# Interface mutations in a minibinder against an Alkalihalobacillus phosphatase

The target was a phosphatase from Alkalihalobacillus, possibly one domain of a larger protein. The site combined an exposed strand edge with neighboring helices and loops bearing acidic and hydrophobic side chains.

Target sequence: MSKTHILFICTGNTCRSPLAEILLKEKAGSQFDVQSAGIYAFPGSPASAGTTEVLEKRNLKADEHLSQALTLDLVDWADVVLTMTESHRQQLISQYPEHEIKTYSLTSFVEEVGDISDPFGGPVEVYEQTAQQLEYLLHKLIKKLT

Starting minibinder, 67 residues: HRKIRIQINIRVPKKDKDELIARLRELRARIQSLLSSGKVRNPIVLARPERSEETIEATVNVTLFLN

The two are predicted to dock like this:
């Protein structure tokens, strides 16, 4: 059976969406092909130090992550697009209206409210809160899609 | 516990991307109407377009769970 293609979206693809990508790959990589991208990403940036540190505490590595910009090819590749915020969702569907039907904020997709807050510029404790929020939401995501 | 799985194929000429968008928006509205009726829950919509020189073909897979 082919894997479901999931694309996570944030702004720069260095903090939230790489964290979501790597966590989902660890939890359910046998069932999903996962990528992430940023609406305003400069290509080739590594994951932020905060993202790397919270992943290392979980015995996961971010050292192979390089940021990528959102492209039509990436959105076409995805079976479902999951954004870190509602604002990201609105920006994506404005740019790619043919993809509105498969594009959700992650929280709304799993019937939760709110956005995944941006830890950028904060201490590692803020990144840890973000990682815990993502783990909760990803558990619900896996349950919904499997 | 029952679920409905539907596959919808939409093919339009590449020059008619606005028609594709309109048809996908109509499909989305129909799914929302079903949700509002209370007959279904937890929609899962997966979609991948394939683009050629002449056409865009979107395959949309919809899973709905019956209440």
């Amino acid at each position: 059976m082919s894997k479901t293609h999931i694309l996570f979206i944030c702004t720069g693809n260095t903090c939230r969406s790489p964290l979501a990508e790597i966590l989902l790959k660890e939890k359910a990589g046998s069932q999903f092909d996962v990528q992430s991208a940023g609406i305003y990403a400069f290509p080739g940036s590594p994951a932020s130090a905060g993202t790397t540190e919270v992943l290392e505490k979980r015995n996961l590595k971010a050292d192979e992550h390089l940021s990528q910009a959102l492209t039509l090819d990436l959105v076409d590749w995805a079976d479902v697009v999951l954004t870190m915020t509602e604002s990201h969702r609105q920006q994506l569907i404005s740019q790619y209206p043919e993809h509105e039907i498969k594009t959700y904020s992650l929280t709304s997709f799993v019937e939760e409210v709110g956005d995944i807050s941006d830890p950028f510029g904060g201490p590692v404790e803020v990144y840890e809160q973000t990682a815990q929020q993502l783990e909760y939401l990803l558990h619900k995501l896996i349950k919904k899609l499997t | 516990h029952r679920k409905i799985r539907i596959q919808i194929n939409i093919r339009v000429p590449k020059k008619d991307k606005d028609e594709l968008i309109a048809r996908l928006r109509e499909l989305r509205a129909r799914i929302q109407s079903l949700l509002s009726s209370g007959k279904v829950r937890n929609p899962i919509v997966l979609a991948r377009p394939e683009r050629s020189e002449e056409t865009i073909e979107a395959t949309v897979n919809v899973t709905l769970f019956l209440n």

The binder's second strand made backbone hydrogen bonds to target Asp79 and Lys102, while its first helix lay against target Pro97, Glu98, Glu100 and Ile101. Every structure, gain, loss and tie described here was computed rather than measured. Each candidate was built from, and compared with, the best design so far, called the incumbent.

## 1. L24F+L27V+L46H+P49R

In the binder's helix, Leu24 touched target Glu98 and Leu27 touched target Ile101. In its strand, Leu46 met target Thr4, Asp79 and Val80, and Pro49 met target Asp76 and His99.

The candidate was far inferior by the score and was discarded. It had no reliable binding arrangement, and none of the four mutations could be singled out as the cause.

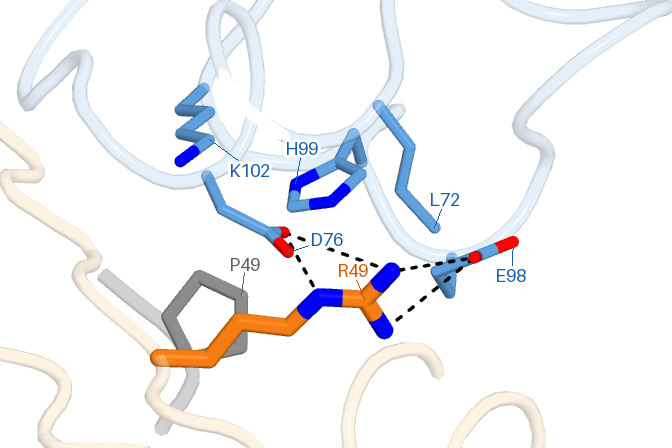
P49R near target Asp76, Glu98 and His99, with the old side chain gray, the new one orange and target residues blue. Throughout, dashed lines are the polar contacts of just the one model drawn; the discussion ignores those that don't recur across predictions.

## 2. N42E+V60I

Binder Asn42, in a loop, grazed target Glu111 and Lys144, while Val60, in the third strand, only just reached target Ile101.

The pair proved inferior and was dropped. Glu42 rested against target Glu111, and Ile60 made no lasting contact. Bringing two carboxylates together may have been costly, although that effect was not isolated.

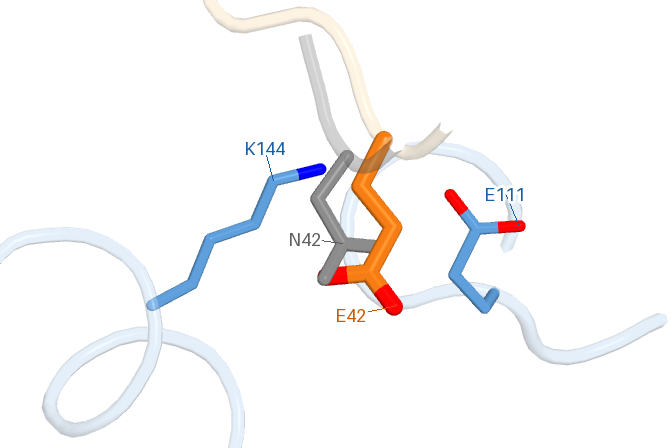
N42E beside target Glu111 and Lys144.

## 3. A47F+P49A

Binder Ala47 supplied the strand's backbone hydrogen bonds to target Asp79 and Lys102. Nearby Pro49 lay against target Asp76 and His99.

By the score, the candidate was about level with the incumbent, which stayed. Phe47 kept both bonds and also reached target His99 and Ile101. Ala49 gained a backbone hydrogen bond to target Asp76, plausibly through the amide hydrogen that proline lacks. These extra contacts brought no evident net benefit.

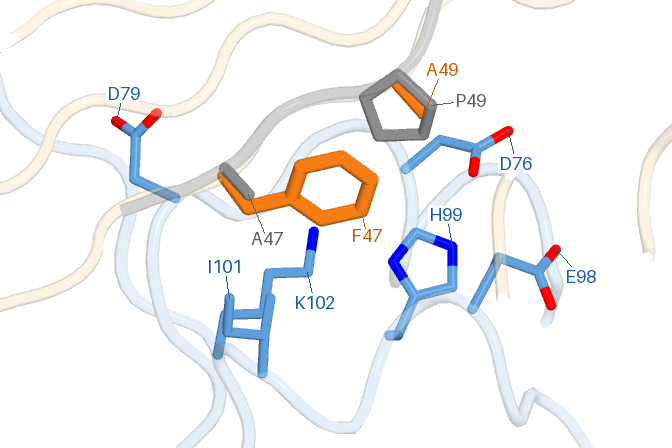
A47F+P49A among target Asp76, Asp79, His99, Ile101 and Lys102.

## 4. R25K+A47E

Arg25, in the binder's helix, formed a salt bridge with target Glu100, and Ala47 linked its strand to target Asp79 and Lys102.

This combination was rejected as far inferior. It could not be placed confidently on the target. Lysine preserved the positive charge at position 25, so a new acid near target Asp79 was the likelier, though unproven, cause.

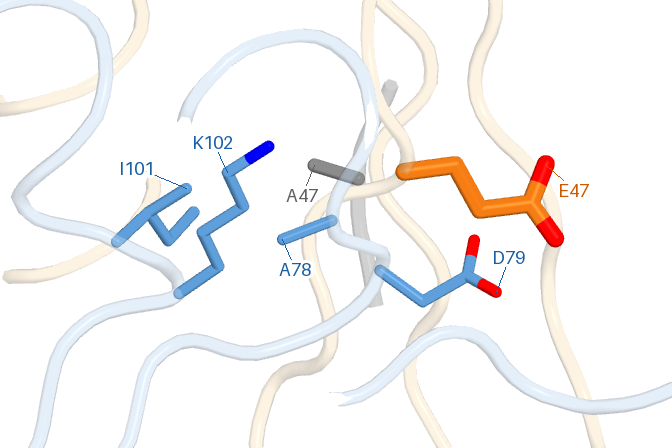
A47E, overlaid on the incumbent's pose, near target Asp79, Ile101 and Lys102.

## 5. L20K+L24N+A47L+R48K

Binder Leu20 brushed target Glu98, and Leu24 sat against it. Beside the backbone bonds of binder Ala47, Arg48 hydrogen-bonded to target His5, touched Trp77 and formed a salt bridge with Asp79.

The result was far inferior by the score, leaving the starting design in place. No dependable complex emerged. Both the more polar helix face and the loss of arginine's branched hydrogen-bonding group could have contributed.

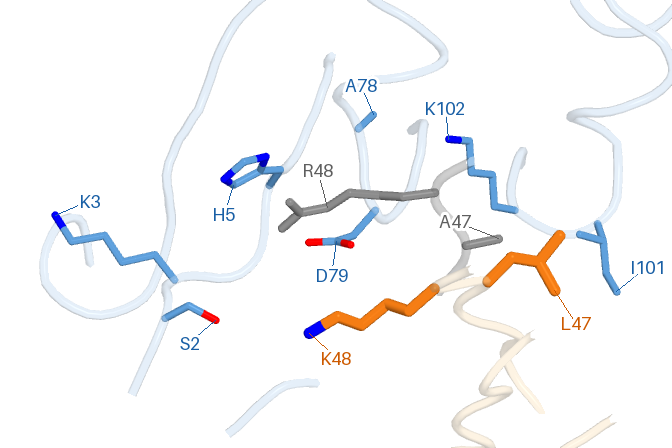
A47L+R48K, overlaid on the incumbent's pose, near target His5, Asp79 and Lys102.

## 6. I44W

Ile44, at the beginning of the binder's second strand, contacted target Lys144 and Leu145.

Tryptophan was superior by the score, and this candidate became the incumbent. Trp44 retained both contacts and added target Phe109, while binder Val45 gained a backbone hydrogen bond to target Tyr104. The broad indole ring probably covered this hydrophobic patch more fully and helped seat the adjoining backbone.

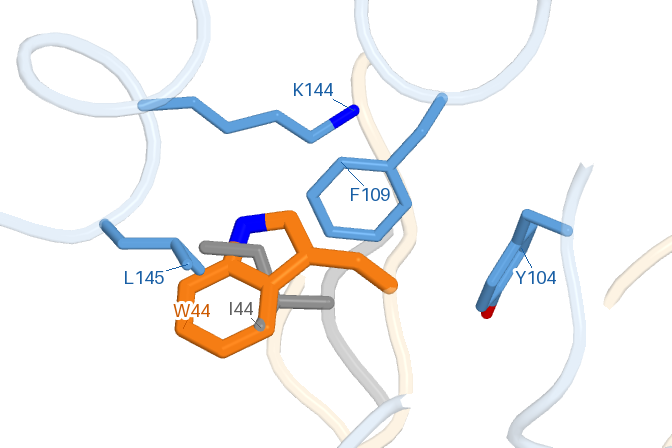
I44W with target Tyr104, Phe109, Lys144 and Leu145.

## 7. A47K+P49L

Both mutations lay in the binder's second strand, where Ala47 bonded to target Asp79 and Lys102, and Pro49 touched target Asp76 and His99.

The candidate was far inferior and was not retained. Its placement on the target was uncertain. A lysine close to target Lys102 might have caused repulsion, but a contribution from binder Leu49 could not be excluded.

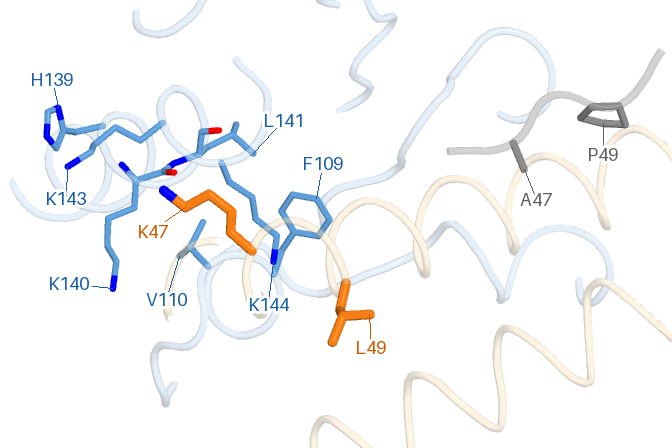
A47K+P49L, overlaid on the incumbent's pose, with target residues including Phe109, Lys140 and Lys144.

## 8. L24I+R51E

Binder Leu24 contacted target Glu98 from the helix. Arg51, at the far end of the binder's strand, touched target Leu72 and formed salt bridges with Asp76 and Glu98.

By the score, the pair was far inferior to the incumbent, which remained. The prediction gave no trustworthy interface. Charge reversal was the most plausible explanation, since it would put a carboxylate between two target acids.

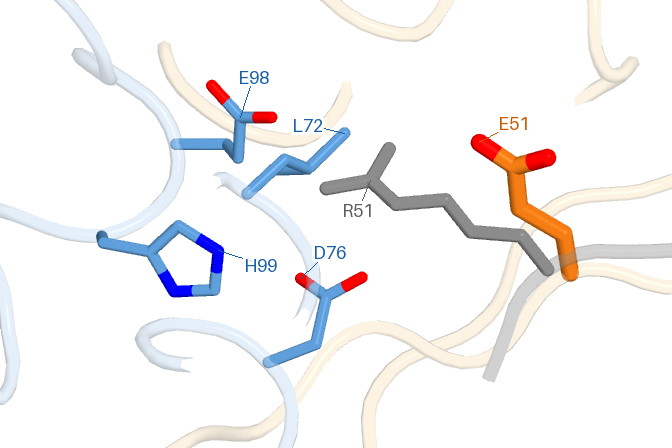
R51E, overlaid on the incumbent's pose, near target Leu72, Asp76 and Glu98.

## 9. V45Q

Val45, in the binder's strand, rested on target Ile101 and hydrogen-bonded through its backbone to target Tyr104.

This single mutation was far inferior and was discarded. No well-defined binding mode remained. Glutamine could in principle make the same backbone bond, so the result suggested that its polar amide was poorly suited to the surface of target Ile101.

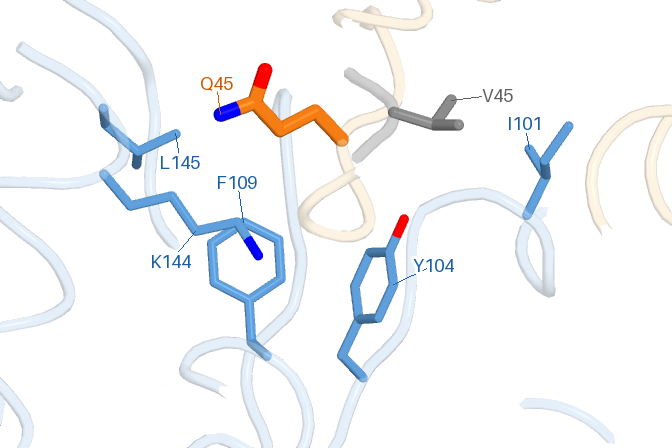
V45Q, overlaid on the incumbent's pose, near target Ile101 and Tyr104.

## 10. I21T+R25F+V45A+R51W

In the binder's helix, Ile21 touched target Pro97 and Glu98, and Arg25 paired with target Glu100. In its strand, Val45 met target Ile101 and Tyr104, and Arg51 paired with target Asp76 and Glu98.

The incumbent stayed, as the candidate was far inferior and lacked a reliable orientation. Shrinking two hydrophobic side chains while removing two positive charges probably weakened several parts of the modelled interface at once.

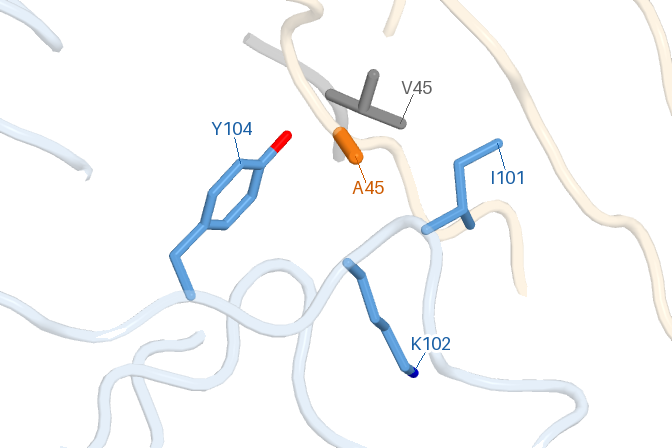
V45A with target Ile101, Lys102 and Tyr104.

## 11. L24I+P49H

Leu24 lay against target Glu98 from the binder's helix, and Pro49 against target Asp76 and His99 from its strand.

The candidate was superior by the score, and both mutations joined Trp44 in the incumbent. Ile24 contacted target Ile101 instead, while binder Lys17 and Leu20 settled against target Glu98. His49 kept proline's contacts, added a backbone hydrogen bond to target Asp76, and hydrogen-bonded to target Lys102 and the Glu98 backbone.

The new bonds offered a likely explanation, although neither mutation was tested alone. The tolerance of Ile24 here also pointed to R51E as the problem in candidate 8.

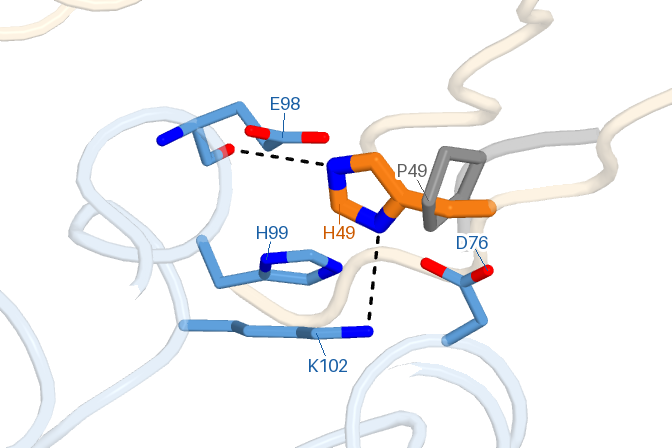
P49H among target Asp76, Glu98, His99 and Lys102.

## 12. R25Y+R28G+A47I+R48H

The binder's helical Arg25 and Arg28 both formed salt bridges with target Glu100. In its strand, Ala47 bonded to target Asp79 and Lys102, while Arg48 touched target His5 and paired with Asp79.

These mutations were far inferior together, and none was kept. No convincing complex was predicted. Removing three arginines from an acidic interface was a likely cause, and glycine may also have destabilized the helix.

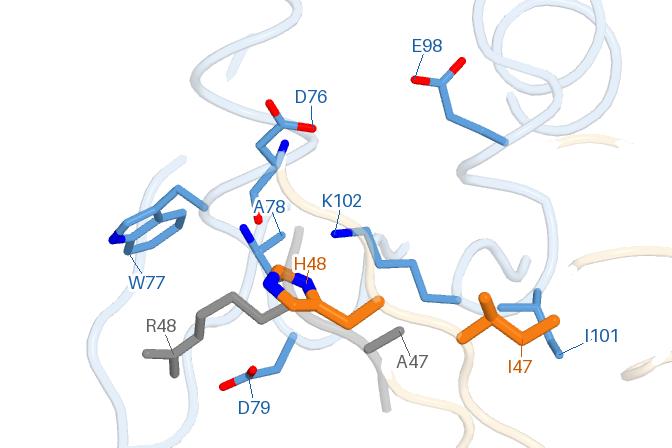
A47I+R48H, overlaid on the incumbent's pose, near target Trp77, Asp79 and Lys102.

## 13. H49I

His49, in the binder's strand, touched target His99 and made hydrogen bonds to target Asp76, Glu98 and Lys102.

The score was essentially unchanged, so histidine stayed. Ile49 kept the backbone bond to target Asp76 and lay against Glu98 and His99, but lost the other hydrogen bonds. This suggested that histidine's polar contacts were replaceable by packing, and that the shared backbone bond might matter more.

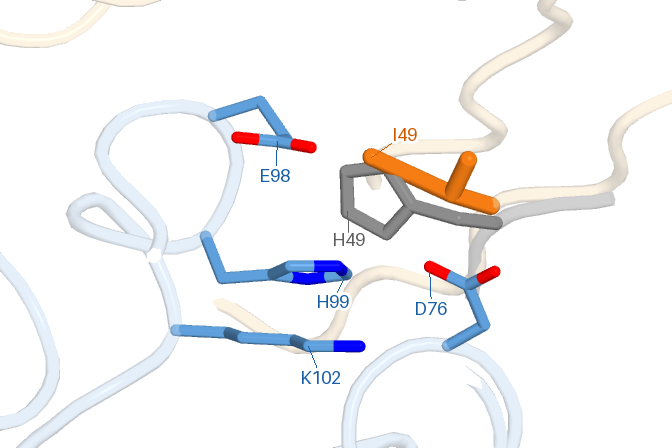
H49I with target Asp76, Glu98, His99 and Lys102.

## 14. V62I

Val62, in the binder's third strand, had no persistent contact with the target.

The candidate was comparable to the incumbent and was not adopted. Ile62 likewise stayed off the target, consistent with a conservative change outside the interface having little effect.

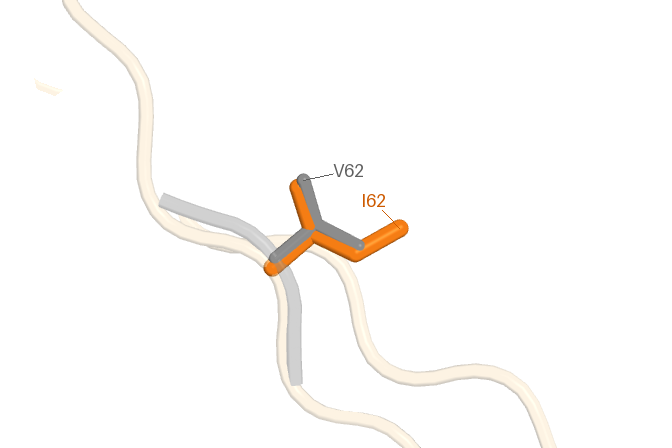
V62I, with no target residue close enough to be drawn.

## 15. I24L+V45Y+H49I+S52T

Binder Ile24 and Val45 both touched target Ile101, and Val45 also bonded to target Tyr104. Binder His49 engaged target Asp76, Glu98, His99 and Lys102, whereas the loop residue Ser52 had no regular partner.

The combination was superior by the score and became the incumbent. The restored Leu24 returned to target Glu98, Tyr45 preserved valine's contacts, Ile49 kept the backbone bond to target Asp76, and Thr52 remained unengaged. Binder Arg48 regained a hydrogen bond to target His5, while binder Lys17, Leu20 and Leu27 lost packing contacts.

Because H49I alone had been neutral, the gain probably involved the other mutations. Tyrosine's ring may have covered target Ile101 better, but the contacts did not settle the matter.

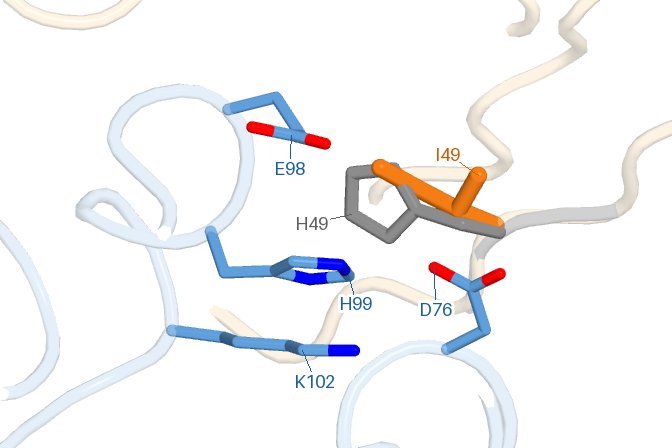
H49I beside target Asp76, Glu98, His99 and Lys102.

## 16. K17Y+L24F+R28N+Y45L

In the binder's helix, Lys17 skimmed target Glu98, Leu24 rested on it, and Arg28 paired with target Glu100 and touched Ile101. In its strand, Tyr45 contacted target Ile101 and Tyr104.

This candidate was inferior and was set aside. Tyr17 hydrogen-bonded to target Glu98, Phe24 reached both Glu98 and Ile101, and Leu45 kept tyrosine's contacts. However, Asn28 disengaged, and binder Arg25 also lost its salt bridge. Leaving target Glu100 without either arginine may have outweighed the added contacts.

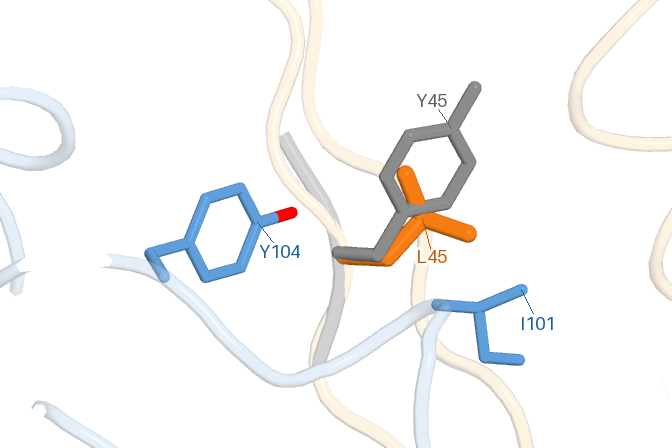
Y45L with target Ile101 and Tyr104.

## 17. L27H

Leu27, in the binder's helix, made only marginal contact with target Ile101.

Histidine was far inferior by the score, and leucine was retained. The binder could no longer be positioned with confidence. So slight a contact did not explain the loss; leucine may instead have supported the binder's own hydrophobic core.

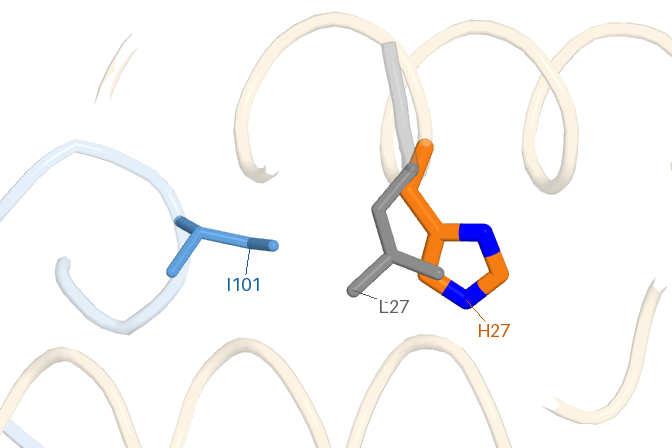
L27H, overlaid on the incumbent's pose, near target Ile101.

## Final design and target preferences

Candidate 15 was the best design overall, far superior to the start by the score, with a confidently predicted interface. Its net mutations were I44W+V45Y+P49I+S52T.

Final sequence: HRKIRIQINIRVPKKDKDELIARLRELRARIQSLLSSGKVRNPWYLARIERTEETIEATVNVTLFLN

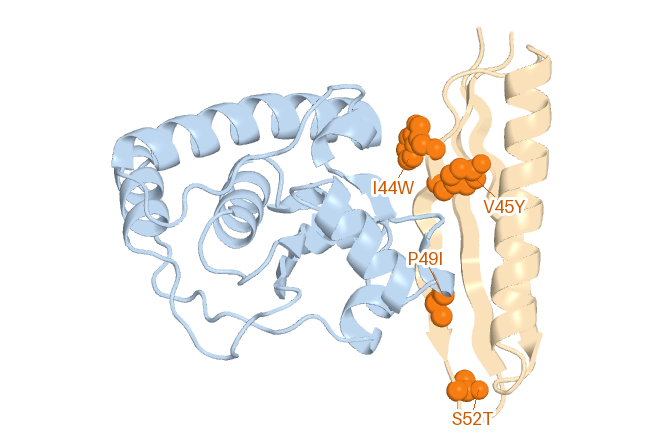
The final complex, with the target pale blue, the binder pale orange and side chains that differ from the start as orange spheres.

The predictions favored a binder strand hydrogen-bonded through its backbone at positions 45, 47 and 49 to target Tyr104, Asp79, Lys102 and Asp76. Tryptophan at position 44, against target Phe109, Lys144 and Leu145, was the only gain traced to a single mutation. Position 45 suited a hydrophobic or aromatic side chain over target Ile101, and binder Leu46 covered target Val80. Histidine and isoleucine served about equally at position 49, both allowing a backbone bond that proline lacked. Alanine sufficed at position 47, although phenylalanine was also accommodated.

Around this strand, the predictions favored arginines facing the target's acids: binder positions 25 and 28 at Glu100, 48 at Asp79, and 51 at Asp76 and Glu98. The evidence for these came from contacts and combined mutations. Aliphatic residues at binder positions 21, 24 and 27 completed the preferred helix.

The changes most clearly disfavored were glutamine at binder position 45 and histidine at 27. With less certainty, the predictions also argued against either charge at 47, an acid at 42 or 51, and removal of the interface arginines.